# Nanobody substitutions at an interface with YoeB

The target was a putative mRNA interferase YoeB from Bacteroidota, possibly a single domain of the protein. The binding site combined a helical surface with a neighbouring strand and the N-terminus.

Target sequence: MGKYSVELVGTSKEDLQKIHKSGNKAIIKKIEALFLELSEHPQTGTGKPERLKNLPDMWSRRLDKKNRLLYTISEDLVVVYVVSLQGHYDDK

Starting nanobody (VHH): QVQLQESGGGSVQPGGSLTLSCAASGYTDGFIYTGWFRQAPGKENEGVAAIFSGSRVATYADSVKGRFTISRDNAKDTVYLRMNSLKPEDTAIYYCASSYSFSFKPEYFDYWGQGTQVTVSS

The predicted pose of the binder on its target:
């Protein structure tokens, strides 16, 4: 466990429940690995961490070809807020 | 409704071992992190150990590293805490809890068991 708590807010709890019901165990393991990374080093790691162009305080990690994990970082509260797990913002 | 039921608590001498179990029932879809908290008399509730449901990667409090092992049997929806080399300061009520979040802070846990007493004394 790193210093950051990783809290699900916005739609992310419902998104996680949907992913679980779909039976996609690979995505669940990817989410868990990202949560561990976010708790330790929220700005670096797997899934191509990057800030969104139109939401400068919002960060993205890739879950798969179509899905993103979107999050914000509070250094004051030492929390990473995971806002969405099913966002898809790409140039298809 | 989700229910968590602890078992395996009891009294042992210092240096002894116990294994706690936490059986989950009801709707548990989407819980990502299940673990154990403990509260000794006059002390705050503290995280002990927790485990991811999918990957089974575990996290431990510094005070129990090397002595306690958390594991998970997803077929039985049960989480285990094997406690070795027990010390008097491990005496507490141990609570099982589950979360959609990843934290060791009790306020981030959504569902709680009723607790099981562990007493370590000579």
């Amino acid at each position: 466990m790193g210093k950051y708590s990783v809290e699900l807010v916005g739609t992310s709890k419902e998104d996680l429940q949907k992913i679980h019901k779909s039976g996609n165990k690979a995505i669940i393991k990817k989410i868990e690995a990202l949560f561990l990374e976010l708790s330790e080093h929220p700005q670096t790691g797997t899934g191509k961490p990057e800030r969104l162009k139109n939401l400068p305080d919002m960060w993205s990690r890739r879950l798969d070809k179509k899905n993103r994990l979107l999050y914000t970082i509070s250094e004051d509260l030492v929390v990473v807020y995971v806002v969405s797990l099913q966002g898809h913002y790409d140039d298809k | 409704q989700v229910q968590l039921q602890e078992s395996g608590g009891g009294s042992v001498q210092p240096g002894g071992s116990l294994t706690l179990s936490c059986a989950a029932s009801g709707y548990t879809d989407g819980f990502i992190y299940t673990g154990w908290f403990r509260q000794a008399p006059g002390k705050e509730n503290e995280g002990v150990a927790a485990i991811f449901s999918g990957s089974r990667v575990a996290t431990y409090a510094d005070s129990v590293k090397g002595r306690f092992t958390i594991s998970r049997d997803n077929a039985k929806d049960t989480v285990y805490l094997r406690m070795n080399s027990l010390k008097p300061e491990d005496t507490a009520i141990y609570y099982c809890a589950s979360s959609y979040s990843f934290s060791f802070k009790p306020e981030y846990f959504d569902y709680w068991g009723q607790g099981t007493q562990v007493t370590v004394s000579s």

All structures and binding outcomes described here came from computation, not from experiment. Residues are numbered sequentially along each chain rather than by an antibody scheme. Each variant was made from, and compared with, the parent sequence, meaning the best design up to that point.

## The CDR loops across the site

G54Y/S55K/S101K, written G54→Y/S55→K/S101→K in the notation used here, made the modelled interaction much weaker. In the parent, G54 and S55 of CDR2 had hydrogen-bonded to target E32, and S101 of CDR3 to the backbone of target L8. The variant could not be placed reliably on the target. Larger side chains may have crowded these close approaches, although their separate effects were unresolved.

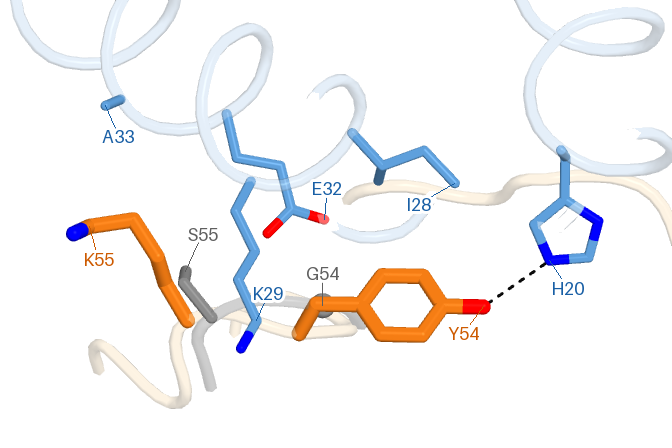
Binder substitutions G54→Y/S55→K near target H20, I28, K29, E32 and A33, with old side chains in gray, new ones in orange and target residues in blue. In every panel, a dashed line is a polar contact in that particular model; some don't hold up in repeat predictions, and the text doesn't count them.

With G30→H/Y100→G/Y108→H, the modelled interaction weakened. H30 in CDR1 gained contact with target Q17, but glycine at CDR3 position 100 gave up the tyrosine's packing against target K13 and Q17 and its hydrogen bond to Q17. H108 only grazed target S5 and E7, where Y108 had rested. The binder's T59 also left target M1, and its S103 lost a hydrogen bond to target S5. These losses plausibly outweighed the gain.

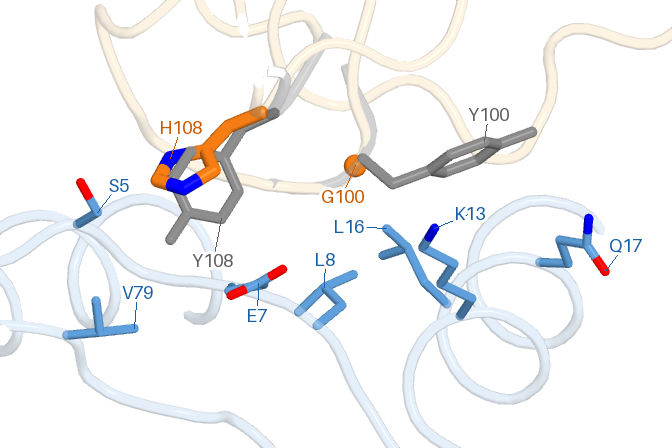
Y100→G/Y108→H beside target S5, E7, K13, L16 and Q17.

## CDR3 at the target's N-terminus and first strand

F104→M left the modelled interaction essentially unchanged, and the parent was retained. The flexible methionine settled against target M1, which the phenylalanine had only brushed, while binder Y33 lost its contact with M1. One contact appeared to replace another.

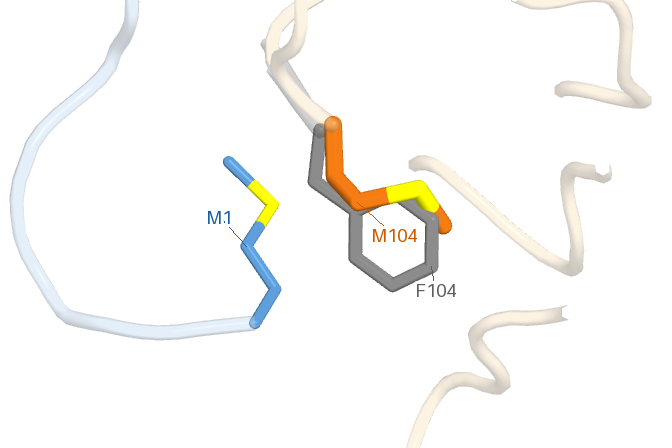
F104→M next to target M1.

A much weaker modelled interaction followed Y33→L/R56→G/F104→Y. Y104 reached target M1 and binder F52 reached target L36, but the shorter L33 in CDR1 no longer held M1. Position 56 in CDR2 made no persistent contact in either form. Elsewhere, binder S53 lost a hydrogen bond to target E32 and binder Y100 disengaged from target Q17, suggesting a shift in the loops that could not be assigned to one substitution.

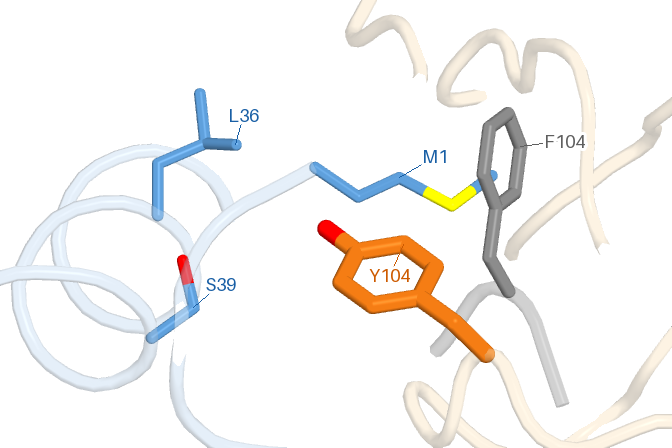
F104→Y with target M1, L36 and S39.

Y108→W weakened the modelled interaction. Tyrosine had lain across target S5 and E7, whereas tryptophan contacted only E7 and hydrogen-bonded to it. Binder S101 also gained a hydrogen bond and packing with E7. The added bonds evidently did not compensate, perhaps because the larger ring fitted the strand less well.

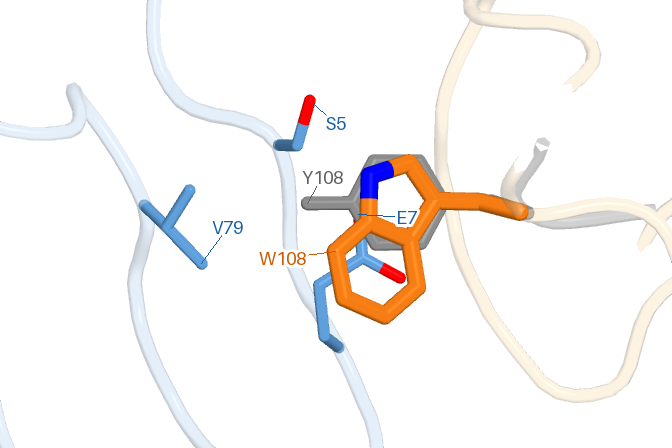
Y108→W beside target S5, E7 and V79.

After S101→I, the modelled interaction was far weaker, and no dependable binding orientation emerged. Serine had hydrogen-bonded to the backbone of target L8. Isoleucine has no hydroxyl and is bulkier, so it probably both removed that bond and obstructed the approach to the strand. The earlier variant carrying lysine here was consistent with a tight space.

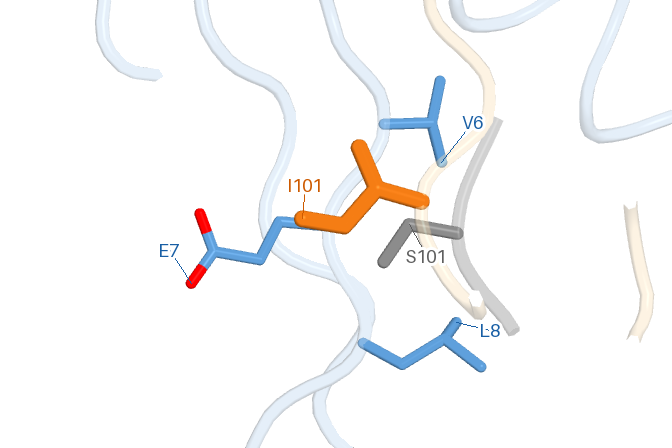
S101→I against target V6, E7 and L8.

## CDR2 on the helix and CDR3 on the strand

G54→T strengthened the modelled interaction. Threonine preserved the glycine's backbone hydrogen bond to target E32 and added packing against target K25, I28 and K29, while binder S103 drew closer to target S5. A compact, branched side chain seemed to suit the surface offered by isoleucine and the aliphatic parts of the lysines. This variant became the parent sequence.

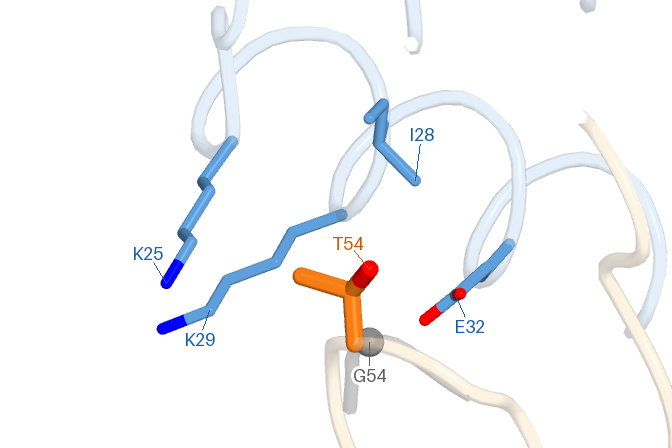
G54→T among target K25, I28, K29 and E32.

The modelled interaction became much weaker with S103→Y. The CDR3 serine had touched and hydrogen-bonded to target S5. Tyrosine leaned against target Y4 and S5 without making that bond, and binder T54 lost contact with target K25. A new hydrogen bond from binder Y108 to target S5 and a salt bridge from binder D110 to target K13 did not offset the change, which may have displaced the loop.

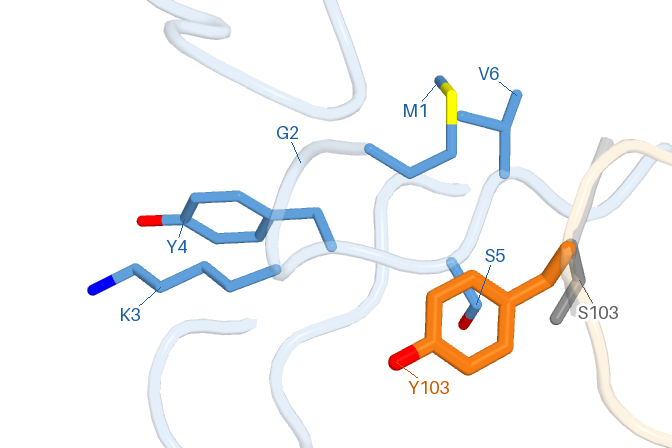
S103→Y near target M1, Y4, S5 and V6.

T59→M/Y100→E/F102→L also greatly weakened the modelled interaction. F102 in CDR3 had sat among target M1, V6, F35, L36 and S39. Leucine kept the backbone hydrogen bond with V6, but its side chain reached only V6 and F35. E100 touched target L16 in place of K13 and Q17, M59 in CDR2 left target M1, and binder S103 loosened against target S5. Reduced aromatic packing was a likely contributor.

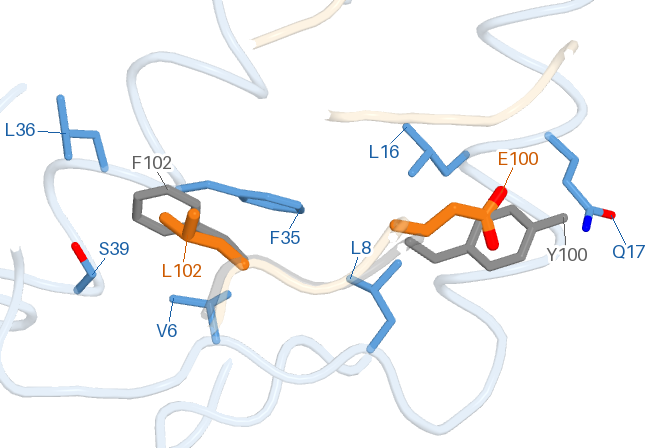
F102→L/Y100→E with target V6, L16, Q17, F35, L36 and S39.

For S103→R, the modelled interaction was far weaker. Arginine kept both the packing and the hydrogen bond with target S5, and the salt bridge between binder D110 and target K13 appeared again. However, binder S101 lost its bond to target L8, S53 its backbone bond to target E32, and T54 its contact with target K25. Accommodating the long side chain apparently disturbed other anchors.

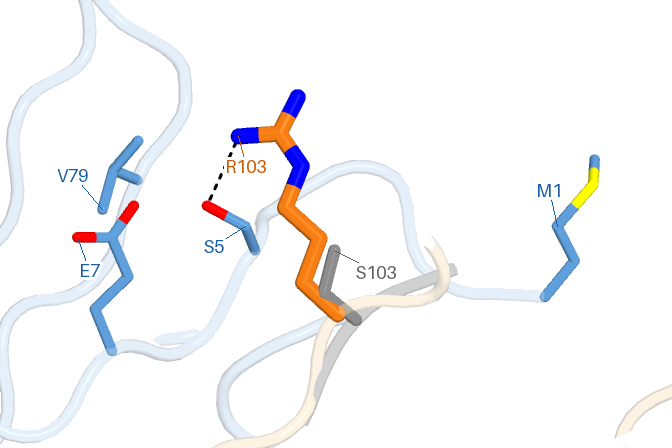
S103→R beside target M1, S5, E7 and V79.

F52→Y/T54→P/Y108→T sharply weakened the modelled interaction and left the complex without a trustworthy arrangement. In the parent, F52 of CDR2 had contacted target E32 and F35, T54 had engaged the same helix, and Y108 had covered target S5 and E7. Proline lacks an amide hydrogen and so could not donate a backbone bond to E32, one possible cause among these simultaneous changes.

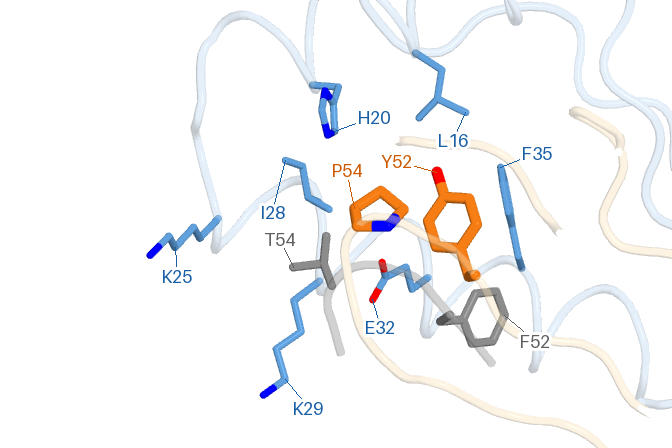
T54→P/F52→Y facing target K25, I28, K29, E32 and F35.

S103→D gave a much weaker modelled interaction. Aspartate retained the serine's contacts with target S5, but binder S101 again lost its hydrogen bond to target L8. Aromatic, basic and acidic replacements had now all fared poorly, suggesting that this position depended on the small size and neutral hydroxyl of serine.

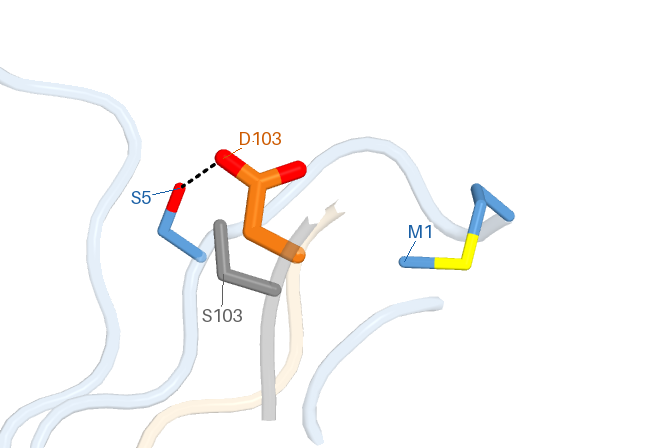
S103→D near target M1 and S5.

The modelled interaction grew stronger with F102→Y, which was carried into the parent sequence. Tyrosine occupied the same patch of target M1, V6, F35, L36 and S39 and kept the backbone hydrogen bond with V6. No new bond from its hydroxyl was seen, so the contacts did not explain the gain.

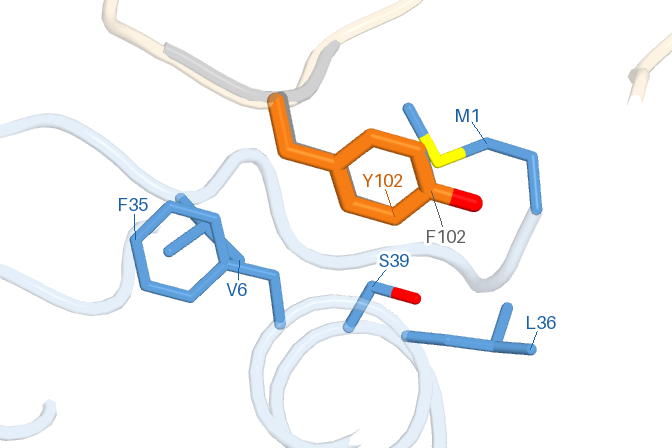
F102→Y among target M1, V6, F35, L36 and S39.

Y102→M/S103→R/Y108→T produced a far weaker modelled interaction. M102 kept most of the tyrosine's contacts but lost target M1. R103 moved from target S5 to E7, T108 scarcely reached E7, and the bond from binder S101 to target L8 disappeared. Because S103→R had been strongly unfavorable alone, the cost of the other substitutions was unclear.

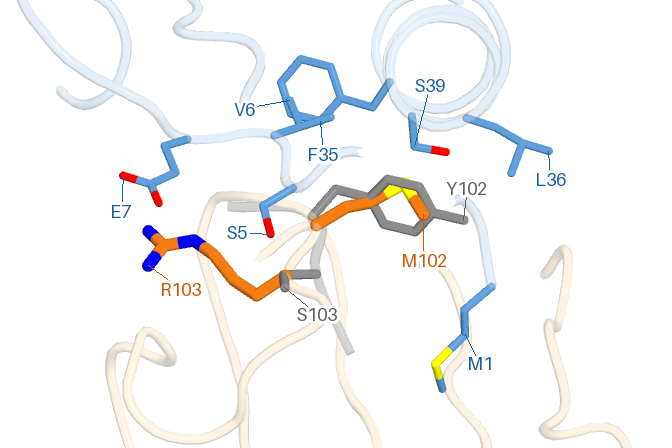
Y102→M/S103→R with target M1, S5, V6, E7, F35 and L36.

## CDR1 and CDR2 along the helices

D29→Y/F31→L/F52→L made the modelled interaction stronger. In CDR1, Y29 lay against target H20 and K21, which aspartate had hardly reached, while L31 remained as marginal to H20 as phenylalanine had been. L52 kept contact with target E32, and binder S55 gained packing there as binder I32 lost it. The new aromatic contact was a plausible source of the gain, but no variant isolated it. All three substitutions entered the parent sequence.

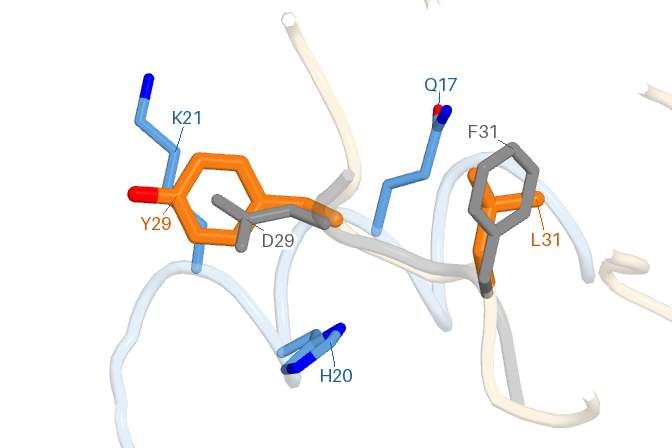
D29→Y/F31→L beside target Q17, H20 and K21.

S53→T made no appreciable difference to the modelled interaction and was not adopted. Threonine kept the CDR2 backbone hydrogen bond to target E32 but not the serine's side-chain bond, and binder S55 lost its packing there. The remaining bonds to E32 may have been sufficient.

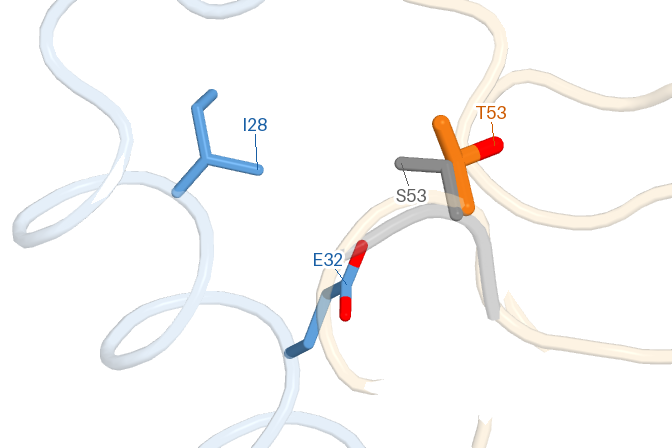
S53→T near target I28 and E32.

## The selected design and the target's preferences

The best design overall carried D29→Y/F31→L/F52→L/G54→T/F102→Y, and its modelled interaction was much stronger than that of the starting nanobody, with a confidently predicted interface.

Final sequence: QVQLQESGGGSVQPGGSLTLSCAASGYTYGLIYTGWFRQAPGKENEGVAAILSTSRVATYADSVKGRFTISRDNAKDTVYLRMNSLKPEDTAIYYCASSYSYSFKPEYFDYWGQGTQVTVSS

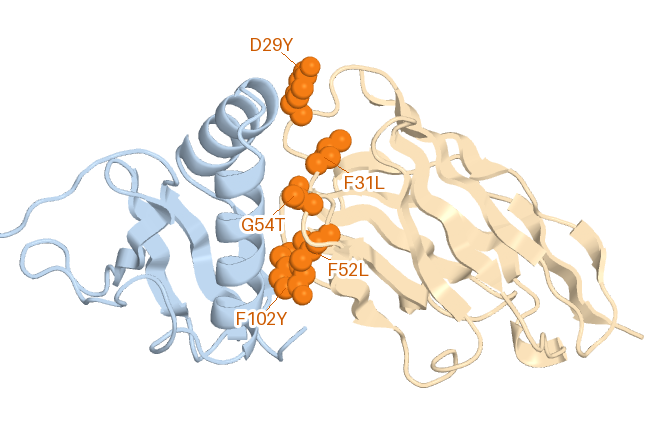
The final complex, with the target in pale blue, the binder in pale orange and side chains differing from the start as orange spheres.

The predictions favored a CDR3 held closely against the target's first strand. An aromatic ring at binder position 102, with tyrosine preferred to phenylalanine, covered the largely hydrophobic patch around target V6, F35 and L36. Serines on either side hydrogen-bonded to target L8 and S5. Tyrosine was preferred to tryptophan at binder position 108, and Y100 served target K13 and Q17, although it was replaced only in combinations.

On the helices, the predictions favored small polar residues at binder positions 53 to 55, with backbone hydrogen bonds to target E32 and threonine at 54 adding packing. Y29 against target H20 and K21 was part of a favorable combination.

The models argued most clearly against larger or charged side chains at binder positions 101 and 103. They also disfavored combinations that removed the aromatic rings at 100, 102 or 108, or placed tyrosine or proline at 54. New contacts generally brought no predicted benefit when they displaced existing ones.